# Supplementary Note: Substitutions in a Nanobody Directed at an Archaeal TATA-Box-Binding Protein

Target, TATA-box-binding protein from Candidatus Bathyarchaeota archaeon: MKLLREEGFIIKNLPDIIVQNMVSSADIGGKVDLEAGFDVLDNVMYEPGQFPGLIYRMAEPKVVMLLFASGKFVITGAKNEEQIYEAVEKINEILWEHDLIY

Starting design, a nanobody, numbered like the target sequentially along the chain shown: QVQLVESGGGLVQPGGRLRLSCAASGFTDNIIEMQWYRQSPGTERELVAAILLVIGETDYGDSVKGRFTISRDNAKTTVYLEMNSLKPEDTATYYCSAYVDFRFYWGRGTQVTVSS

Predicted starting complex, target first:
Amino acid sequence: MKLLREEGFIIKNLPDIIVQNMVSSADIGGKVDLEAGFDVLDNVMYEPGQFPGLIYRMAEPKVVMLLFASGKFVITGAKNEEQIYEAVEKINEILWEHDLIY
Amino acid sequence: QVQLVESGGGLVQPGGRLRLSCAASGFTDNIIEMQWYRQSPGTERELVAAILLVIGETDYGDSVKGRFTISRDNAKTTVYLEMNSLKPEDTATYYCSAYVDFRFYWGRGTQVTVSS
Repeated sequence: MKLLREEGFIIKNLPDIIVQNMVSSADIGGKVDLEAGFDVLDNVMYEPGQFPGLIYRMAEPKVVMLLFASGKFVITGAKNEEQIYEAVEKINEILWEHDLIY
Repeated sequence: QVQLVESGGGLVQPGGRLRLSCAASGFTDNIIEMQWYRQSPGTERELVAAILLVIGETDYGDSVKGRFTISRDNAKTTVYLEMNSLKPEDTATYYCSAYVDFRFYWGRGTQVTVSS
């Protein structure tokens, strides 16, 4: 049942979210392996000599996320708070699923 | 000291055009996003346009889409707002903002008045 897994996952792993107008930030609570992320994730750009974060283009909701090795990340392009929470939940699940957090 | 300095505001007729500039100085970290907001007396600030500086991705408020264009210079320290087909309802103080190191910084604003 998807509901039980989502409730447990949300309670256990929900990042700390700060909404700041059109730009929001969150903290995953662990470090992120950006080089491994670049190797395994779709729709990413990572050029650390140009910008220290991994740039992730999420299609649904349509947002751009900037992931930093510290586990902090920026969400931009969301139209409302619901999209921000949706995007944070999805990226958190993606990062854990690919074993990119520790 | 970090600064955002807006310029280019003024009085213009309906249907006219203006170009606003916002020059950023004193920032030592990468500027993530720069934005234009506007506010009329008695209203809340509203987003006009935003540009994600690292990749040039833009976004616009619904009331200005198709009429206003945000852009950046090559050094990514100045952003512009090209304002076309101006209407009286575009009258406001226009503020530049920058998102840097998880904080917003604001300029002092520049007045745009659209009146016949």

Structures and outcomes alike were computed: each result below is a shift in the binding a model expects, and none was measured in the laboratory.

## CDR1 and CDR3: positions 33 and 102

The first mutant carried Glu33Gln + Phe102Trp. In the starting design, Glu33 in CDR1 hydrogen-bonded to the target's Thr76, while Phe102 in CDR3 lay against the target's Ser25, Phe68, Lys72 and Val74. The mutant scored above the starting design and became the working design. Gln33 kept the bond to Thr76 and also met the target's Val23; Trp102 kept all of its predecessor's contacts and added the target's Phe73. The larger aromatic surface of tryptophan probably suited this largely apolar patch, although the two substitutions were not separated.

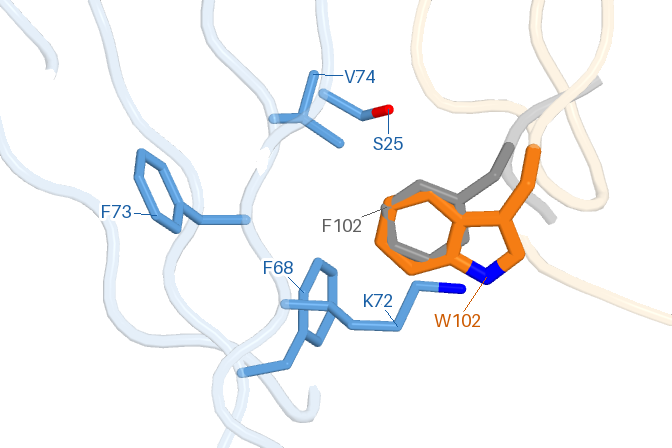
Phe102Trp near the target's Ser25, Phe68, Lys72, Phe73 and Val74, with the old side chain in gray, the new one in orange and target residues in blue. These views use one predicted model apiece and draw its polar contacts as dashes; the discussion ignores those that don't recur across predictions.

## The CDR3 loop and its surroundings

The substitutions Tyr99Phe + Trp102Leu both fell in CDR3. Tyr99 had rested on the target's Val23 and Val74, next to the broad contact made by Trp102. The mutant scored far below the working design, which was kept. The model found no placement it could trust, so new contacts cannot be read. Leucine lacks tryptophan's aromatic surface, which may have mattered, but the loss cannot be assigned to either position.

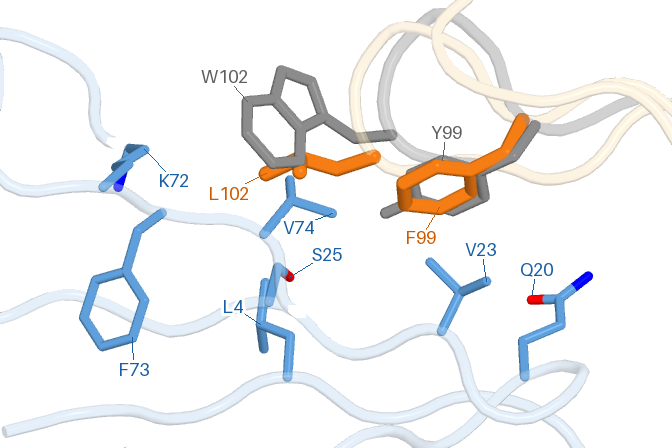
Trp102Leu and Tyr99Phe, with the target's Leu4, Gln20, Val23, Ser25, Lys72, Phe73 and Val74.

Asn30Phe + Val100Gly + Phe104Asp joined one CDR1 substitution to two in CDR3. Asn30 had touched the target's Phe51, Val100 had made no lasting contact, and Phe104 had covered the target's Gln20 and Val23. The modelled interface improved, and this mutant became the working design. Phe30 now reached the target's Pro52 as well as Phe51, whereas neither Gly100 nor Asp104 held a steady contact. The binder's Ile55 also lost its contact with the target's Val64. The added apolar surface at position 30 may have helped; the contacts do not show why giving up those of Phe104 was tolerated.

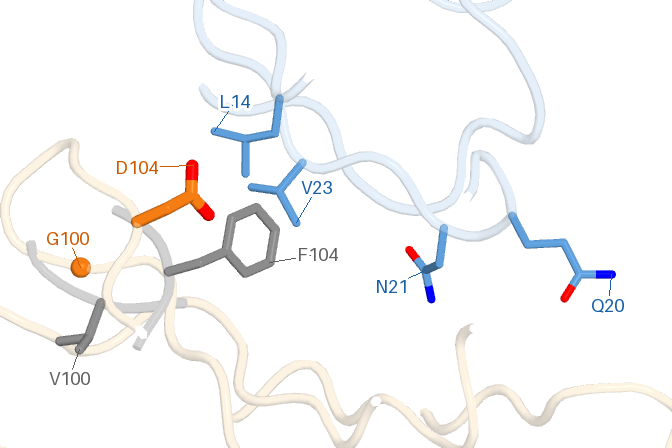
Phe104Asp and Val100Gly, with the target's Leu14, Gln20, Asn21 and Val23.

Tyr99Val + Trp102Ile placed two branched aliphatic residues in CDR3. In the working design, Tyr99 packed on the target's Val23 and hydrogen-bonded to Ser25, and Trp102 covered Ser25, Phe68, Lys72 and Val74. This mutant was predicted to diminish binding severely, and the working design stood. No reliable pose emerged to show what replaced those contacts. Both substitutions removed an aromatic ring, and valine cannot form a side-chain hydrogen bond as tyrosine can; either change could have contributed.

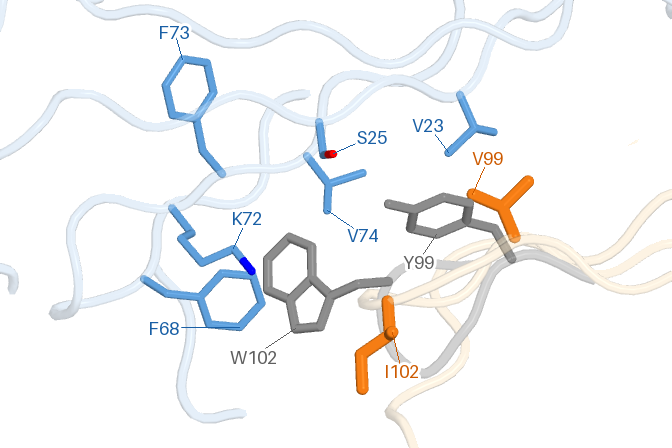
Trp102Ile and Tyr99Val laid onto the earlier design's pose, with the target's Val23, Ser25, Phe68, Lys72, Phe73 and Val74.

Ala50Tyr + Trp102Arg paired a CDR2 position with the CDR3 tryptophan. Ala50 had only grazed the target's Asn21; Trp102 still held its four-residue patch. The mutant scored below the working design, which was retained. Tyr50 made no more than a slight contact with the target's Gly77, and Arg102 kept only Lys72 from the old patch. The binder's Ile55 gained a contact with the target's Ile55. Arginine and lysine are both positively charged, so repulsion at position 102 is a likely contributor.

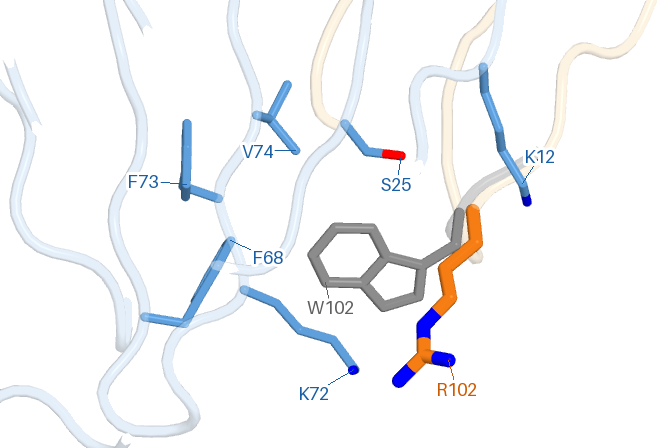
Trp102Arg, with the target's Lys12, Ser25, Phe68, Lys72, Phe73 and Val74.

## From CDR1 across to CDR2 and CDR3

The mutant Gln33His + Ile55Gln altered CDR1 and CDR2 together. Gln33 had hydrogen-bonded to the target's Asn21 and Thr76 and packed on Val23, while the binder's Ile55 had made light contact with the target's Met45, Ile55 and Arg57. Its score dropped far below that of the working design, which did not change. His33 retained only the Val23 contact, and Gln55 formed a hydrogen bond to Arg57. Nearby, the binder's Ile32 exchanged the target's Phe51 for Val74. The two hydrogen bonds lost at position 33 may have cost more than the one gained at 55, but the substitutions were not tested apart.

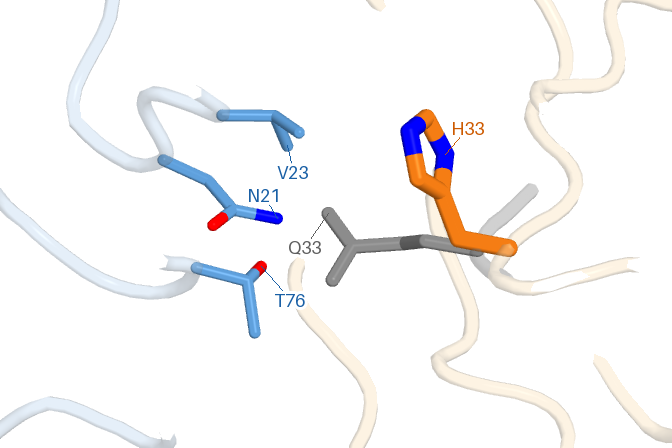
Gln33His, with the target's Asn21, Val23 and Thr76.

Gln33Arg + Trp102Phe changed the same CDR1 residue along with the CDR3 tryptophan. Gln33 had bonded to the target's Asn21 and Thr76 beside Val23, and Trp102 had spanned Ser25, Phe68, Lys72 and Val74. The modelled interface deteriorated sharply, leaving the working design in place. Yet Arg33 still packed on Val23 and hydrogen-bonded to Thr76 and to the backbone of Asn21, and Phe102 lost only Ser25. Phenylalanine is smaller than tryptophan, which fits that lost contact, but the contacts do not account for so large a drop.

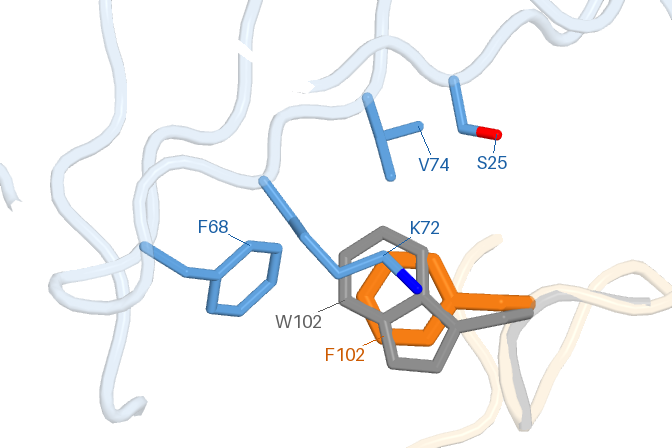
Trp102Phe, with the old binder laid onto the new pose and the target's Ser25, Phe68, Lys72 and Val74.

Phe30Val + Trp102Ile replaced an aromatic residue in each of two loops. Phe30 had packed on the target's Phe51 and Pro52, and Trp102 had filled its usual patch. A large loss of binding was predicted, and the working design was kept. The model again gave no dependable pose. The smaller, non-aromatic side chains offered less surface to both patches, a plausible reason that cannot be divided between them.

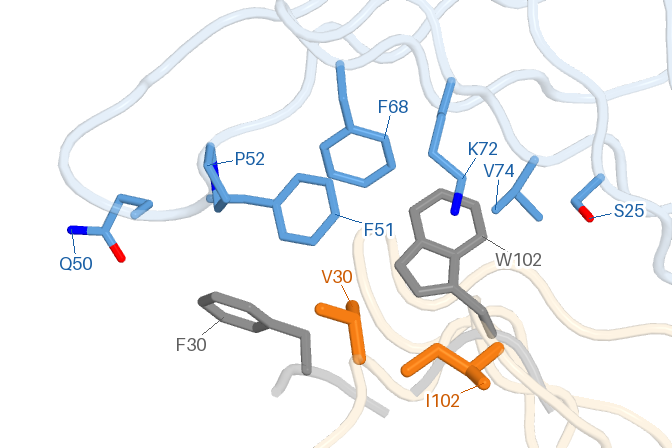
Trp102Ile and Phe30Val laid onto the earlier design's pose, with the target's Ser25, Gln50, Phe51, Pro52, Phe68, Lys72 and Val74.

With Val54Thr + Trp102Arg, a CDR2 valine that had touched the target's Phe51 and Ile55 was changed together with Trp102, which had contacted Ser25, Phe68, Lys72 and Val74. This mutant fell far below the working design and was not carried forward. Its placement on the target was too uncertain for contacts to be described. Threonine is more polar than valine, and arginine brought positive charge towards Lys72; both may have counted.

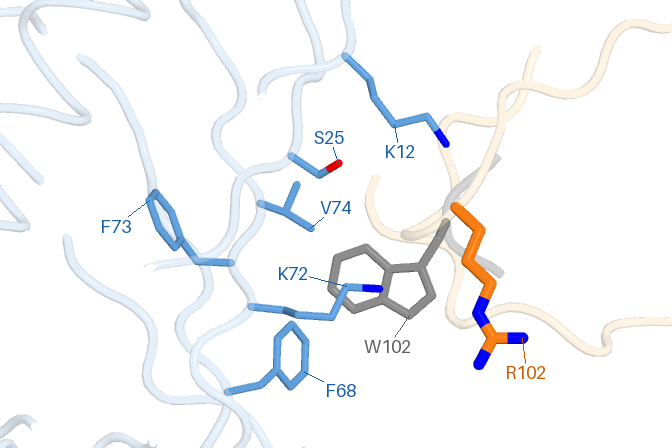
Trp102Arg laid onto the earlier design's pose, with the target's Lys12, Ser25, Phe68, Lys72, Phe73 and Val74.

## CDR1 and the CDR2 strip

Phe30Asn + Ile32Val lay close together in CDR1. Phe30 had packed on the target's Phe51 and Pro52, and Ile32 on Phe51 and Leu66. The mutant scored below the working design, which remained unchanged. Asn30 kept Phe51 but not Pro52; Val32 kept Leu66 but not Phe51. Both new side chains are smaller, and asparagine is also polar, so reduced apolar contact is a reasonable explanation for the pair.

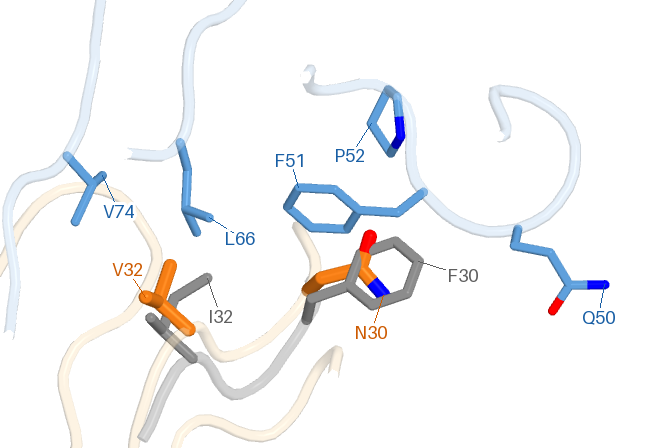
Ile32Val and Phe30Asn, with the target's Gln50, Phe51, Pro52, Leu66 and Val74.

Phe30Leu + Glu57Val changed CDR1 and the far end of CDR2. Phe30 had covered the target's Phe51 and Pro52; Glu57 had formed a salt bridge with the target's Arg57. Binding was predicted to diminish, and the working design was retained. Leu30 made only slight contact with Gln50 and Phe51, and Val57 merely brushed Arg57. The binder's Ile55 did gain the target's Ile55. An uncharged valine cannot form a salt bridge, which probably contributed alongside the weaker contact at position 30.

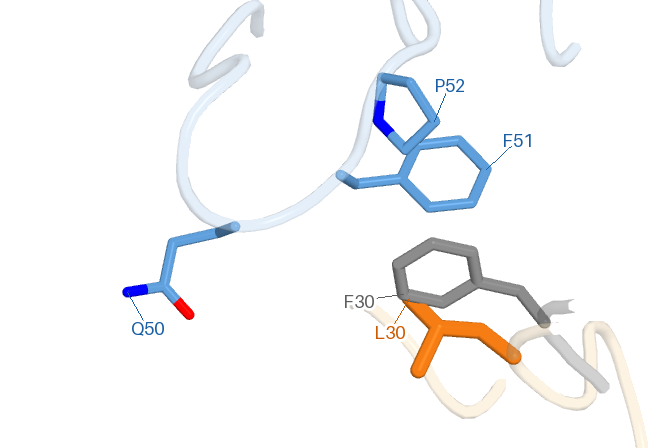
Phe30Leu, with the target's Gln50, Phe51 and Pro52.

Leu52Ile + Val54Gly + Glu57Leu altered three CDR2 residues. Leu52 had packed on the target's Val64 and Thr76, Val54 on Phe51 and Ile55, and Glu57 had paired with Arg57. The result was far worse than the working design, which held its place. Ile52 kept only Thr76, Gly54 had little more than a trace of contact with Phe51, and Leu57 packed on Arg57 and Val64. The whole pose shifted: Phe30 picked up the target's Phe68 and the binder's Ile55 the target's Ile55, but Ile32 lost Phe51 and Leu66. Losing the charge pair may have contributed, though the shift prevents any finer assignment.

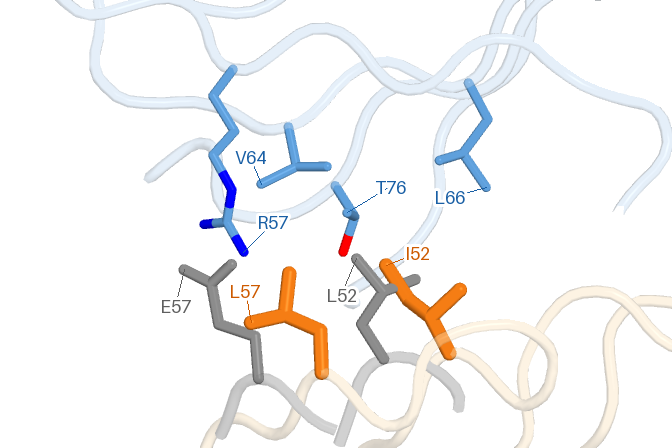
Leu52Ile and Glu57Leu, with the target's Arg57, Val64, Leu66 and Thr76.

The mutant Glu57Pro + Asp59Ile removed two acidic residues from CDR2. Glu57 had formed its salt bridge with the target's Arg57, and Asp59 had hydrogen-bonded to the target's Asn21. The modelled interface deteriorated greatly, and the working design stayed. Pro57 held no steady contact, Ile59 packed on the target's Met22, and Val54 lost the target's Ile55. Neither replacement carries a charge, so the lost polar interactions probably outweighed the new apolar one.

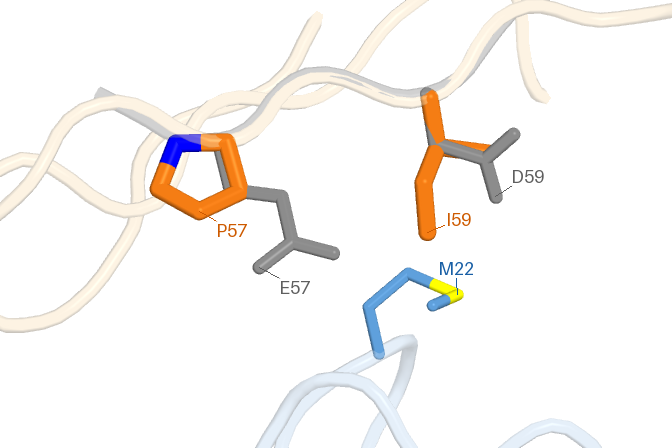
Asp59Ile and Glu57Pro, with the old binder laid onto the new pose and the target's Met22.

Phe30Tyr + Glu57Asp returned to the two positions where Phe30 packed on the target's Phe51 and Pro52 and Glu57 bridged to Arg57. The pair was predicted to boost binding, and the mutant became the working design. Tyr30 kept both of Phe30's contacts, and Asp57 kept the salt bridge. Elsewhere, the framework residue Glu44 gained the target's Ile17, and the binder's Ile55 the target's Ile55. Aromatic character and negative charge were both preserved, which fits the retained contacts, but the source of the gain is unclear.

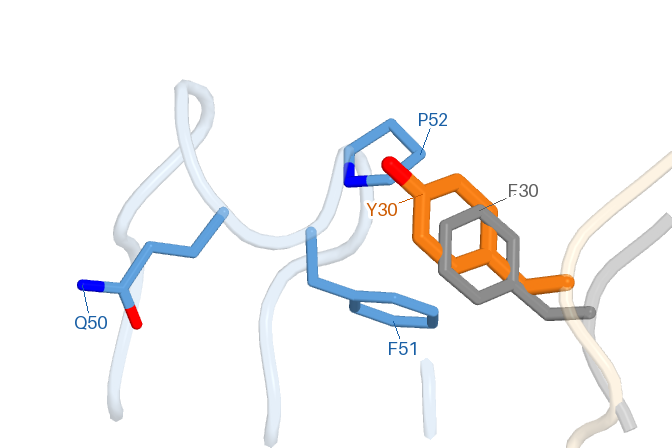
Phe30Tyr, with the target's Gln50, Phe51 and Pro52.

## CDR3 and its CDR1 neighbours

Tyr99Phe + Trp102Leu + Asp104Tyr changed three CDR3 residues. Tyr99 had packed on the target's Val23 and Val74 and hydrogen-bonded to Ser25; Trp102 had covered Ser25, Phe68, Lys72, Phe73 and Val74; Asp104 had made no steady contact. The score fell far below that of the working design, which was kept. Phe99 held the two valines but lost the hydrogen bond. Leu102 gave up the whole patch, leaving only a bond from its backbone to the target's Asn13. Tyr104 packed on the target's Pro15 and Val23 and bonded to the backbone of Val23, while Glu44 lost Ile17. The smaller, non-aromatic leucine probably contributed, and the new contacts of Tyr104 did not make up the deficit.

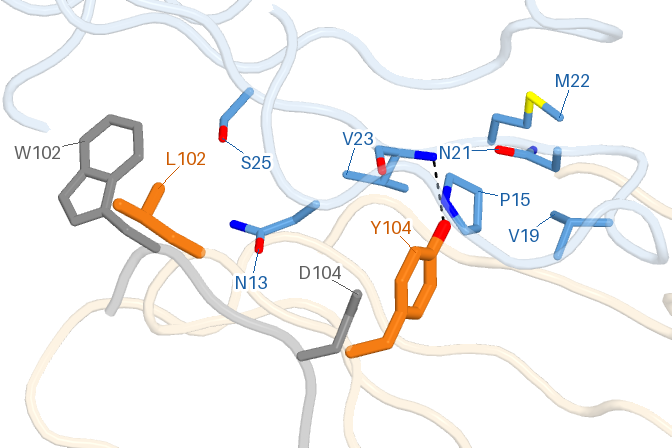
Trp102Leu and Asp104Tyr, with the target's Asn13, Pro15, Val19, Asn21, Met22, Val23 and Ser25.

Tyr30Asn + Gln33Glu + Trp102Phe spanned CDR1 and CDR3. Tyr30 had touched the target's Phe51 and Pro52, Gln33 had packed on Val23 and bonded to Thr76, and Trp102 had covered its five-residue patch. This mutant scored far below the working design, which was not replaced. Asn30 lost Pro52, Phe102 lost Phe73, and Glu44 lost Ile17, whereas Glu33 kept both of Gln33's contacts. Smaller side chains at 30 and 102 fit the contacts lost there, but these modest changes do not fully explain the size of the drop.

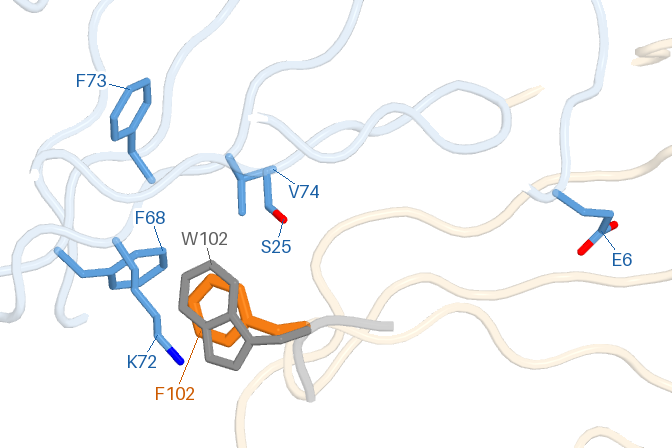
Trp102Phe, with the target's Glu6, Ser25, Phe68, Lys72, Phe73 and Val74.

The best design overall was therefore the Phe30Tyr + Glu57Asp mutant, predicted to bind far better than the starting design: QVQLVESGGGLVQPGGRLRLSCAASGFTDYIIQMQWYRQSPGTERELVAAILLVIGDTDYGDSVKGRFTISRDNAKTTVYLEMNSLKPEDTATYYCSAYGDWRDYWGRGTQVTVSS

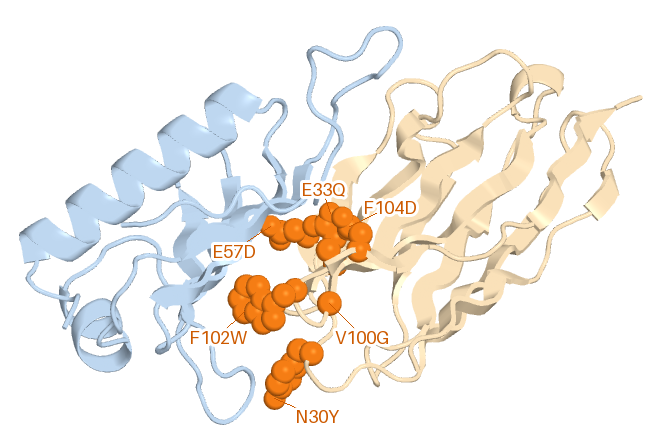
The whole final complex, with the target in pale blue, the binder in pale orange and side chains that differ from the start as orange spheres.

## What this target wants from a binder

The predictions favored a large aromatic residue at binder position 102, set against the target's Ser25, Phe68, Lys72, Phe73 and Val74. Tryptophan was present in every improved design; leucine, isoleucine, arginine and phenylalanine all appeared in mutants that scored lower. Arginine also brought like charge near Lys72. Tyr99 complemented this patch through the target's Val23, Val74 and Ser25, and its replacements fared poorly, though always alongside a change at 102.

At position 30, an aromatic side chain was favored against the target's Phe51 and Pro52, with tyrosine in the best design. Position 33 favored glutamine, which bonded to Thr76 beside Val23, but the mutants with arginine or glutamate kept much the same contacts, so contacts alone do not explain that preference.

In CDR2, an acidic residue at 57 matched the target's Arg57, and Asp59 served the polar neighborhood of Asn21 and Lys79. Apolar residues at 32, 52, 54 and 55 lined the target's Phe51, Ile55, Val64 and Leu66. The predictions advise against uncharged replacements at 57, and against trimming or adding polarity along the apolar strip. An extra contact was no guarantee of a better score, as Tyr104 showed.

Because substitutions were always made in combination, these are preferences supported by the modelled contacts, not proven contributions of single residues.